# Design review: a minibinder against a YbaB/EbfC family protein

The target is a YbaB/EbfC DNA-binding family protein from Propionibacteriales, possibly a single domain of it: MGLLDRLRGRGGGGPDPTIVLDLDARREQLQALEQSLDALARLMREREDLMVNPGWRAKITEYDLVAGEAMQLRRGTPTREAILDLAFEVRPAVKGEVPAGLEQVAAQQEDALAAANRLAELLPGERR

The starting design is a minibinder of 92 residues: DAKEEFEEAADLIMEAAKKKGIDLKGPFKEAMKKANSIEDMITVLAILLIKIVRRNPNSEKAEELYDDLESDDFRGIDDFGKIADILKKILE

Predicted starting complex, target first:
Amino acid sequence: MGLLDRLRGRGGGGPDPTIVLDLDARREQLQALEQSLDALARLMREREDLMVNPGWRAKITEYDLVAGEAMQLRRGTPTREAILDLAFEVRPAVKGEVPAGLEQVAAQQEDALAAANRLAELLPGERR
Amino acid sequence: DAKEEFEEAADLIMEAAKKKGIDLKGPFKEAMKKANSIEDMITVLAILLIKIVRRNPNSEKAEELYDDLESDDFRGIDDFGKIADILKKILE
């Protein structure tokens, strides 16, 4: 399922009045996502040999922007749509088989992806 | 020149985001503080453009643009003028 399919699916959705967000839990999840992406970006910056690569720097910038948006949502009143939009923007830097020397980055990437996946799921009690 | 093209692309990004109720000013400013080159600045604007595209699923241009950006991994977006031209098409 590609991003275009997700974009098409979201285009028809409005607020679902049977879903009431647990804002305290969602703000904790947004903070966890922000922290995981900051940690990932930091590990990627420590790879000075890769910092000459524009694709590597672009991915770091992407994670910084998602983390900044997570912090902004946490300080406000997040909506389900905004949470889903953000969760789907977390994409892997290391794809497929992990190259030698990138094991720590890949592990932190999995933490960030897990945080995004939890953010995308409904919490117990949110469907009323 | 590059300065003028950057300012136009940034203005168009903020206009497109505003029309969709998306506030990208904070993330934009923070990312630009970390940018160390014109290439980094182009990357920030390209990523913000992708965010707008992902949140505008009703446009054929958004779908075409997204496919181009995904396949190039930002390499096809290599100057501010190209970003501005794409945004002008989306805003029509």

The site is a helical, largely acidic surface of the target. Its central stretch runs from Arg57 to Gln72, where Ala58, Thr61 and Leu65 lie among Glu62, Asp64 and Glu69. Other helical residues, including Glu34, Asp38, Arg45, Asp85 and Glu89, complete it. The binder meets this surface mainly with its helices 2 and 3.

Every structure and binding effect described here is a computed, presumably reasonable estimate, and none is a measurement. Each candidate is built on the current lead, the best design so far, and is compared with it.

## 1. Positions 54, 66 and 70

This candidate changes binder arginine 54 to lysine, tyrosine 66 to methionine and glutamate 70 to asparagine. Arg54 in helix 3 sits near the like-charged target Arg91, which the loop residue Glu70 grazes. Tyr66 in helix 4 rests against target Leu3.

For this binder, the three mutations are predicted to hinder binding severely, and the starting design remains the current lead. The variant has no reliable placement on the target, so its contacts cannot show which mutation is responsible.

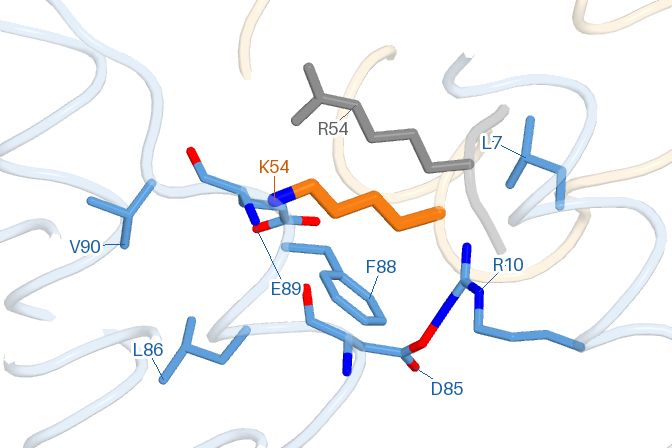
Arginine 54 to lysine, overlaid on the earlier pose, with the old side chain gray, the new one orange and target residues including Asp85, Phe88 and Glu89 blue. Dashes in these pictures mark polar contacts in a single prediction; only those that persist from model to model count as bonds in the text.

## 2. Positions 24, 39 and 51

The mutations are leucine 24 to phenylalanine in helix 2, with glutamate 39 to aspartate and lysine 51 to arginine in helix 3. Binder Leu24 brushes target Glu69, Glu39 forms a salt bridge with target Arg57, and Lys51 pairs with target Glu69 and Glu89.

The predicted hold on the target is far looser, and the mutations are dropped. No dependable bound arrangement emerges. Both helix 3 mutations keep the charge but alter reach or shape, which could upset the salt bridges, although the bulkier phenylalanine could equally be the cause.

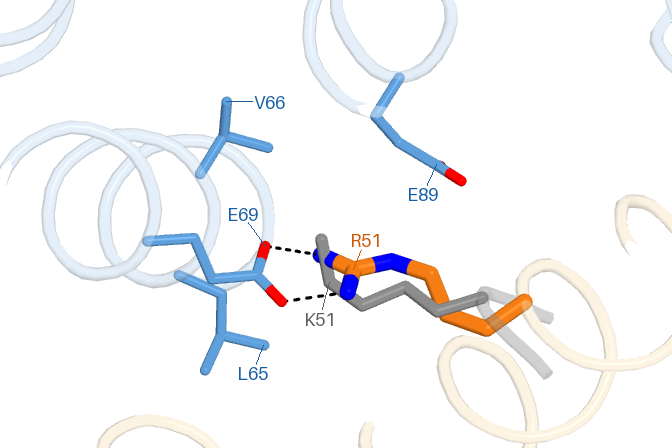
Lysine 51 to arginine, with target Leu65, Val66, Glu69 and Glu89.

## 3. Positions 43, 53 and 63

This candidate combines threonine 43 to isoleucine, valine 53 to isoleucine and glutamate 63 to arginine. Binder Thr43 in helix 3 lies against target Ala58. Val53 in the same helix and Glu63 in helix 4 make no lasting contact.

The variant is expected to lose affinity and is set aside. Binder Ile43 touches target Ala58 and Thr61, and binder Ile47 also reaches Ala58, while the other two new residues stay off the target. This added packing does not explain the loss.

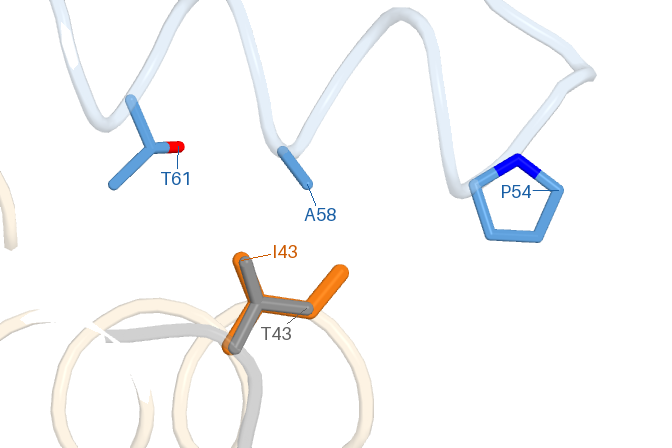
Threonine 43 to isoleucine, with target Pro54, Ala58 and Thr61.

## 4. Position 31

The only mutation is alanine 31 to valine. In binder helix 2, the methyl group of Ala31 sits against target Leu65.

For this binder, valine is predicted to hinder binding greatly, so alanine stays. The complex can no longer be modelled with confidence. A likely reason is that the helices approach too closely here to admit a branched side chain. Valine also favors helices less than alanine does.

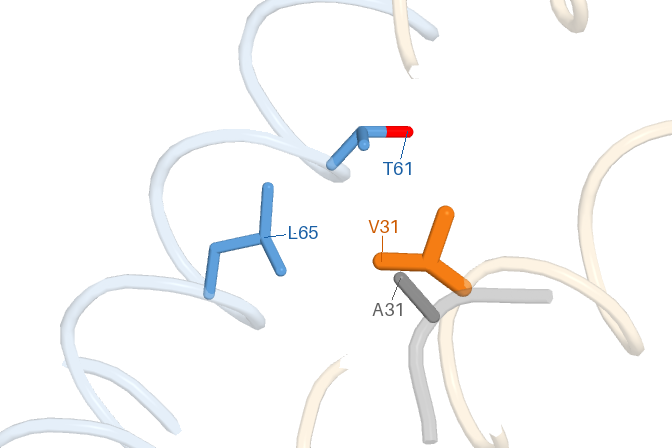
Alanine 31 to valine, with target Thr61 and Leu65.

## 5. Position 70

The mutation is glutamate 70 to alanine, in a binder loop where Glu70 makes only glancing contact with target Arg91.

The computed hold is much looser, and the current lead stands. The variant finds no convincing position on the target, which so slight a contact hardly explains. The acid might offset nearby positive charge or support the loop's shape.

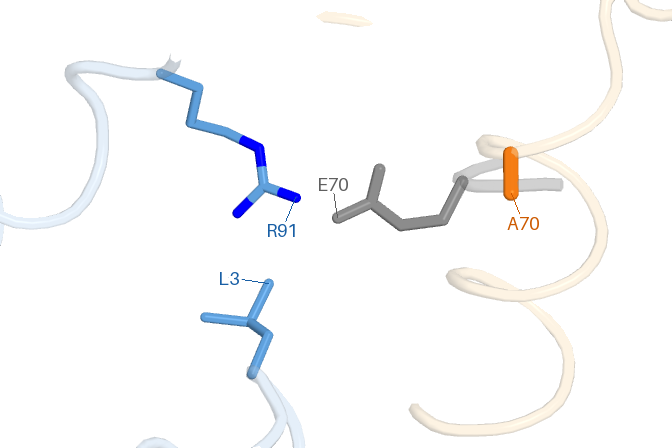
Glutamate 70 to alanine, overlaid on the earlier pose, with target Leu3 and Arg91.

## 6. Positions 55 and 63

This candidate pairs arginine 55 to lysine with glutamate 63 to leucine. Binder Arg55 in helix 3 forms salt bridges with target Glu69 and Glu89 and leans on target Asp85. Binder Glu63 has no consistent partner on the target.

The variant is predicted to lose a great deal of affinity and is not kept. Its binding geometry is uncertain. Lysine may be unable to span two acids as arginine does in the starting pose, or losing Glu63 may disturb the binder itself.

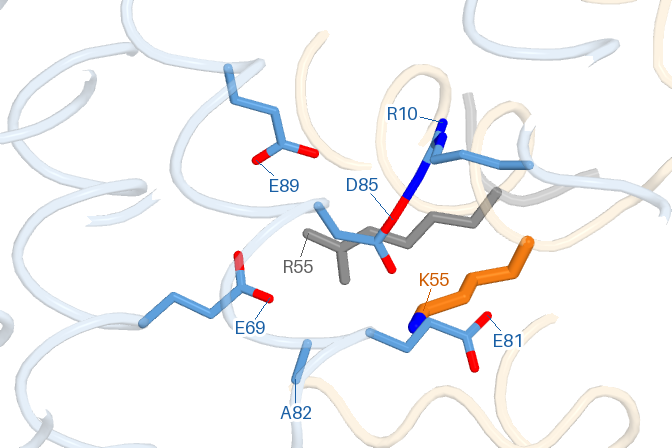
Arginine 55 to lysine, overlaid on the earlier pose, with target residues including Glu69, Asp85 and Glu89.

## 7. Position 30

The single mutation is glutamate 30 to tyrosine. Glu30 lies in binder helix 2 and makes no lasting contact with the target.

For this binder, tyrosine is predicted to help binding greatly, and the candidate becomes the current lead. Tyr30 hydrogen-bonds to target Glu34 and lies against it and target Asp64, Ala67, Gly68 and Met71. The small Ala67 and Gly68 probably leave a shallow hollow that suits a flat ring. Removing a negative charge near target acids may also help.

The binder shifts, adding packing of its Asp23, Pro27 and Ala31 against target Gln72, Leu65 and Asp64, respectively. Binder Arg54 moves clear of target Arg91. The salt bridges from binder Lys34 to target Asp64 and from binder Asp40 to target Arg57 are lost.

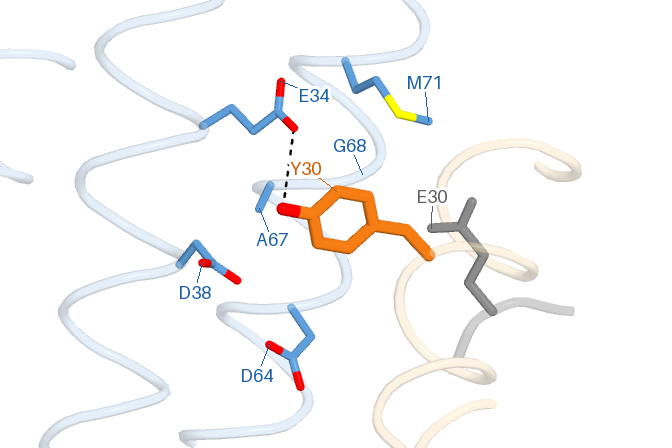
Glutamate 30 to tyrosine, with target Glu34, Asp38, Asp64, Ala67, Gly68 and Met71.

## 8. Position 38

The mutation is isoleucine 38 to glutamine, at a position in binder helix 3 with no regular target contact.

The predicted hold is neither appreciably tighter nor looser, and the current lead keeps isoleucine. Gln38 also stays out of the interface, which probably explains why a polar replacement matters little.

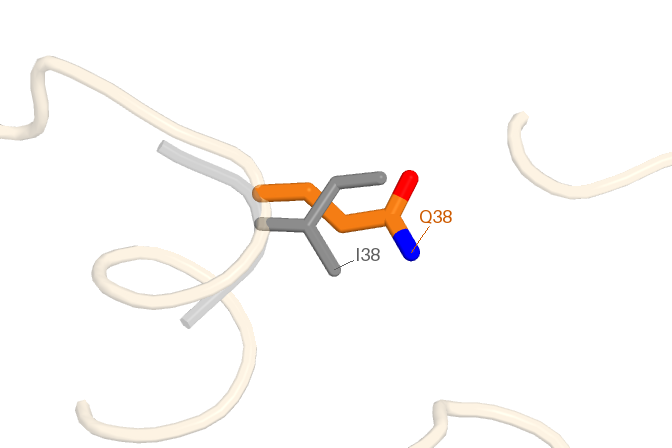
Isoleucine 38 to glutamine, with no target residue near enough to draw.

## 9. Positions 27 and 28

Two neighbors in binder helix 2 change: proline 27 to phenylalanine and phenylalanine 28 to glycine. Pro27 nestles among target Leu65, Gly68, Glu69 and Gln72, while Phe28 only skims Leu65.

The variant is expected to lose affinity heavily and is discarded. Phe27 touches only target Glu69, and Gly28 has no stable contact. The binder moves, gaining some helix 3 contacts but losing the backbone hydrogen bonds that link its Asp23 and Gly26 to target Gln72. The large ring may pry this end of helix 2 away, and glycine may weaken the helix, but the two effects cannot be separated.

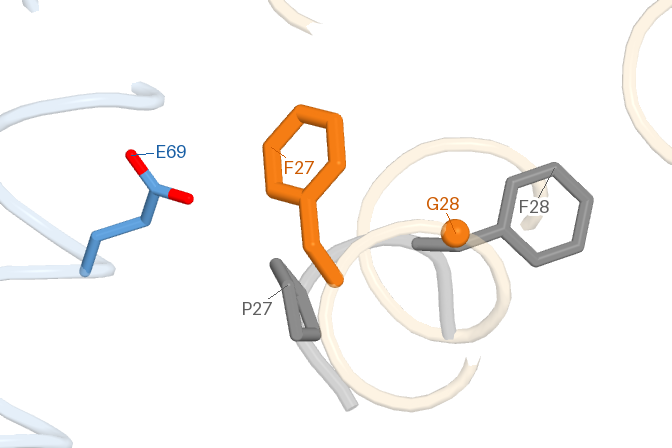
Proline 27 to phenylalanine and phenylalanine 28 to glycine, with the old binder overlaid on the new pose beside target Glu69.

## 10. Positions 44 and 66

This candidate changes valine 44 to leucine and tyrosine 66 to isoleucine. Binder Val44 in helix 3 rests on target Thr61. In the current lead, Tyr66 no longer holds a target contact.

For this binder, the pair is predicted to hinder binding, and neither is retained. Leu44 reaches target Leu65 as well as Thr61, binder Lys51 also meets Leu65, and Ile66 remains unengaged. The contacts offer no clear explanation, though crowding at position 44 or poorer internal packing at position 66 is possible.

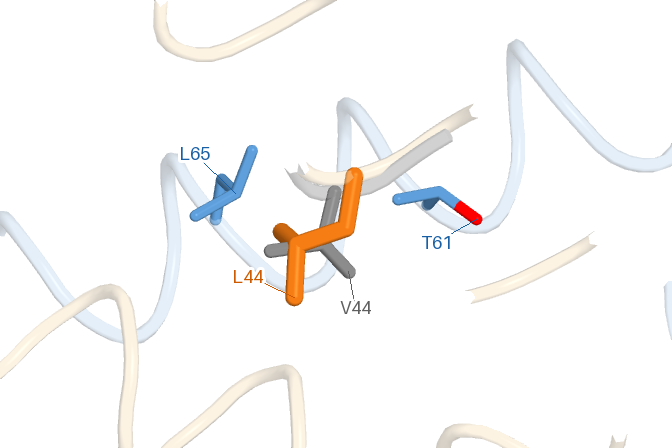
Valine 44 to leucine, with target Thr61 and Leu65.

## 11. Positions 30, 47 and 55

The mutations are tyrosine 30 to methionine, isoleucine 47 to leucine and arginine 55 to lysine. Binder Tyr30 covers the patch around target Gly68 and bonds to target Glu34. Ile47 in helix 3 sits on target Thr61, Glu62 and Leu65, and Arg55 now only grazes target Asp85.

The modelled hold is far looser, so the current lead is unchanged. Met30 keeps only target Gly68 and Met71. Leu47 retains the same partners, and Lys55 pairs with target Glu81 and Asp85. As the pose shifts, binder Lys34 regains its bridge to target Asp64, but binder Ala31 and Val44 lose packing. Losing the tyrosine's ring and hydroxyl plausibly outweighs the new salt bridges, although that mutation is not isolated.

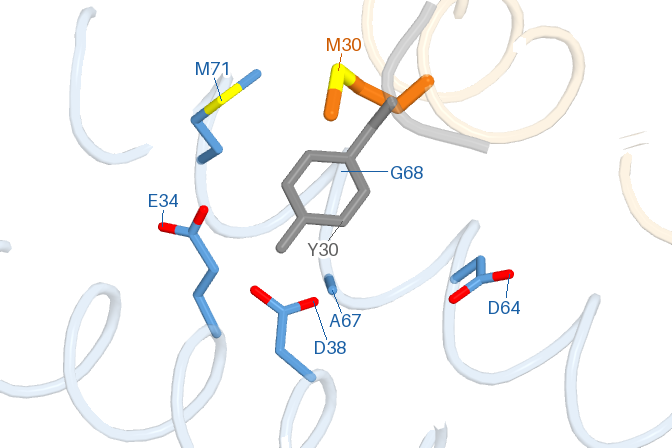
Tyrosine 30 to methionine, with target residues including Glu34, Asp64, Gly68 and Met71.

## 12. Positions 30, 48 and 74

This candidate combines tyrosine 30 to phenylalanine, leucine 48 to tryptophan and phenylalanine 74 to valine. Binder Tyr30 supplies ring packing and the hydrogen bond to target Glu34. Leu48 in helix 3 contacts target Leu65, and the loop residue Phe74 contacts target Ala58.

The variant is predicted to suffer a large loss of affinity and is dropped. No trustworthy complex results. The missing hydroxyl, the bulk of tryptophan and the shorter reach of valine could each contribute.

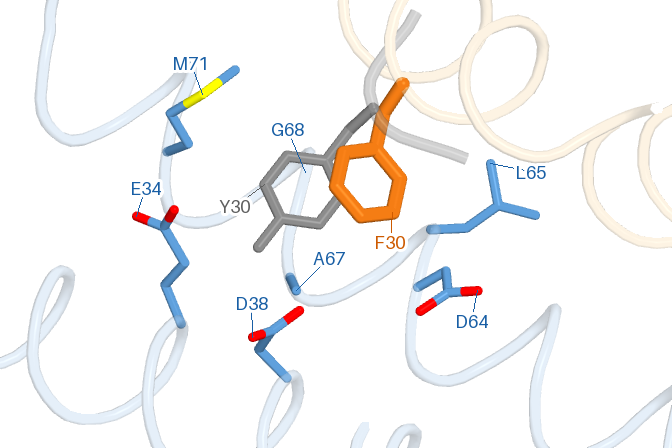
Tyrosine 30 to phenylalanine, overlaid on the earlier pose, with target residues including Glu34, Asp64, Gly68 and Met71.

## 13. Positions 20, 37 and 55

The mutations are lysine 20 to valine, serine 37 to alanine and arginine 55 to lysine. Binder Lys20 in helix 1 and Ser37 in a loop have no persistent target contact, and Arg55 just brushes target Asp85.

For this binder, the set is predicted to help binding, and all three pass into the current lead. Lys55 forms a salt bridge with target Asp85, Ala37 lightly touches target Arg57, and Val20 stays off the target. Binder Asp40 recovers its bridge to Arg57, and binder Lys34 no longer sits near target Arg45.

Better charge pairing is a likely reason, but no single mutation earns the credit. Lys55 also appears in candidates 6 and 11, so any benefit may depend on the pose and the accompanying mutations.

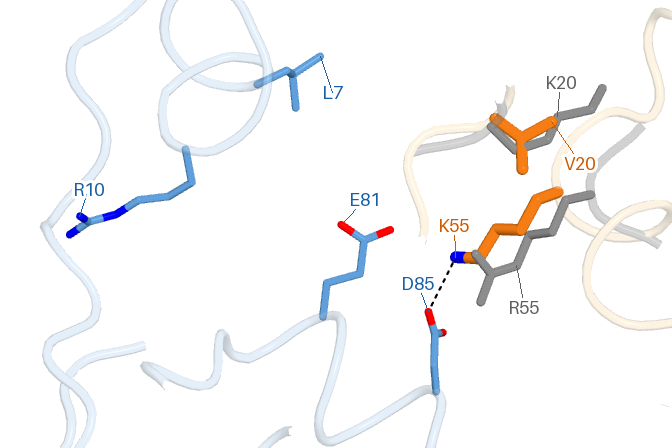
Arginine 55 to lysine and lysine 20 to valine, with target Leu7, Arg10, Glu81 and Asp85.

## 14. Positions 50 and 62

This candidate changes isoleucine 50 to glutamate in binder helix 3 and alanine 62 to arginine in helix 4. Neither original residue consistently touches the target.

The predicted hold is tighter, and both mutations join the current lead. Neither new residue engages the target, so contacts do not explain the gain. The opposite charges might stabilize the binder's own fold, but that is conjecture.

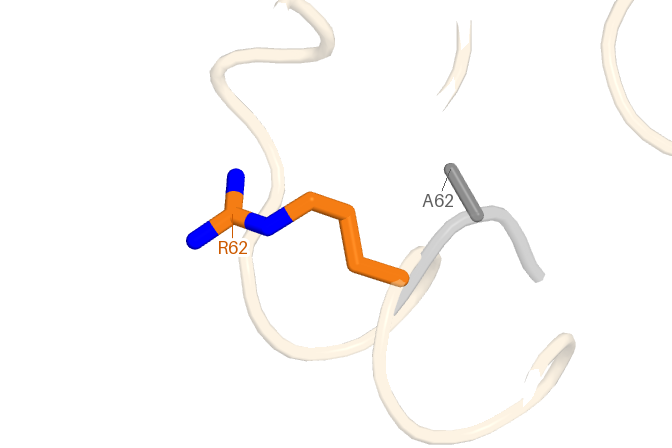
Alanine 62 to arginine, with no target residue near enough to draw.

## 15. Positions 40 and 55

The mutations are aspartate 40 to tryptophan and lysine 55 to histidine. From opposite ends of binder helix 3, Asp40 and Lys55 form salt bridges with target Arg57 and Asp85, respectively.

The variant is expected to lose affinity and is not adopted. Trp40 spreads over target Met51, Arg57 and Ile60, while His55 has no steady partner. Binder Pro27 and Ala31 lose some packing, and binder Lys34 pairs with target Asp64 but again nears target Arg45. The added nonpolar contact apparently fails to repay the two broken bridges.

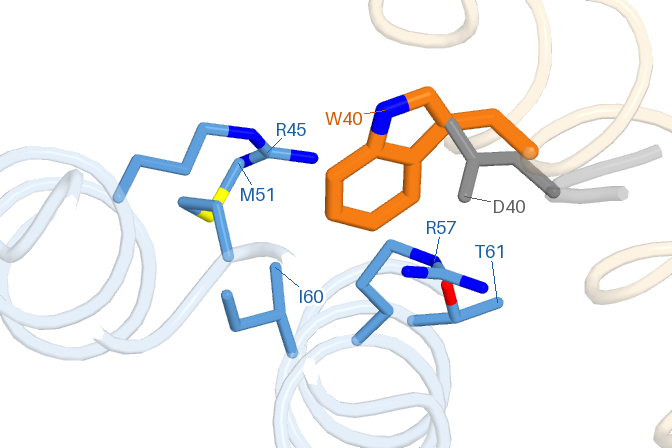
Aspartate 40 to tryptophan, with target Arg45, Met51, Arg57, Ile60 and Thr61.

## 16. Position 30

The sole mutation is tyrosine 30 to isoleucine. Binder Tyr30 bonds to target Glu34 and also covers target Asp64, Ala67, Gly68 and Met71.

For this binder, isoleucine is predicted to hinder binding, so tyrosine stays. Ile30 reaches only target Gly68 and Met71, and binder Lys34 again bridges to target Asp64. This suggests that nonpolar bulk alone cannot replace tyrosine's reach, flat face and hydroxyl.

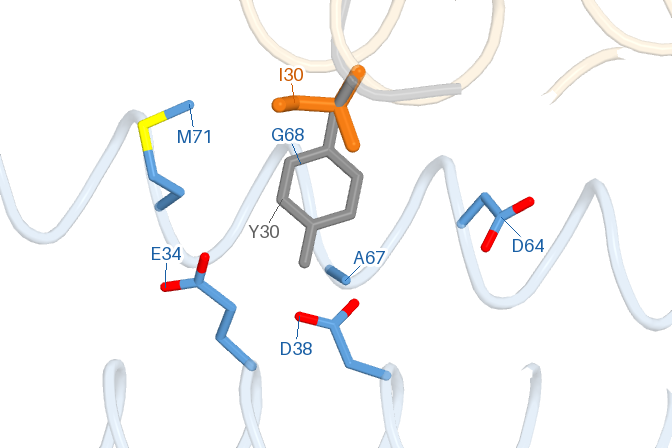
Tyrosine 30 to isoleucine, with target residues including Glu34, Asp64, Gly68 and Met71.

## The final design

The best design overall is candidate 14: DAKEEFEEAADLIMEAAKKVGIDLKGPFKYAMKKANAIEDMITVLAILLEKIVRKNPNSEKREELYDDLESDDFRGIDDFGKIADILKKILE

It carries lysine 20 to valine, glutamate 30 to tyrosine, serine 37 to alanine, isoleucine 50 to glutamate, arginine 55 to lysine and alanine 62 to arginine. It is predicted to bind far better than the starting design, with a confidently modelled interface.

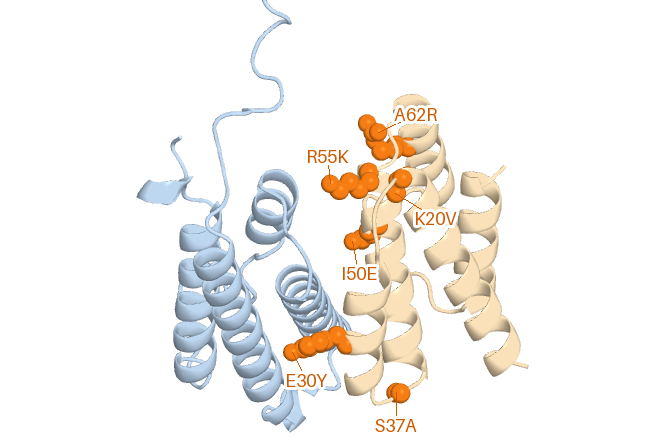
The whole final complex, with the target pale blue, the binder pale orange and the side chains that differ from the start as orange spheres.

## What this target wants from a binder

The predictions most clearly favor tyrosine at binder position 30, lying over target Ala67, Gly68 and Met71 and bonding to target Glu34. Nearby they favor the compact binder residues Pro27 and Ala31, with Asp23 and Gly26 close enough for backbone hydrogen bonds to target Gln72. On binder helix 3, the modestly sized Thr43, Val44, Ile47 and Leu48 cover the surface around target Thr61 and Leu65.

Around that center, the favored design matches charges. Binder Lys34, Lys51, Lys55 and Arg75 meet target Asp38, Glu69, Asp85 and Glu62, respectively, and binder Asp40 meets target Arg57.

The predictions disfavor valine at binder position 31, the tested replacements for Tyr30 and, in the starting design, alanine at position 70. Larger side chains at positions 27, 40, 43, 44 and 48 also warrant caution, though each is tested only alongside other mutations. Extra contacts alone are a poor guide, since several candidates gain packing or salt bridges and are still predicted to bind less well.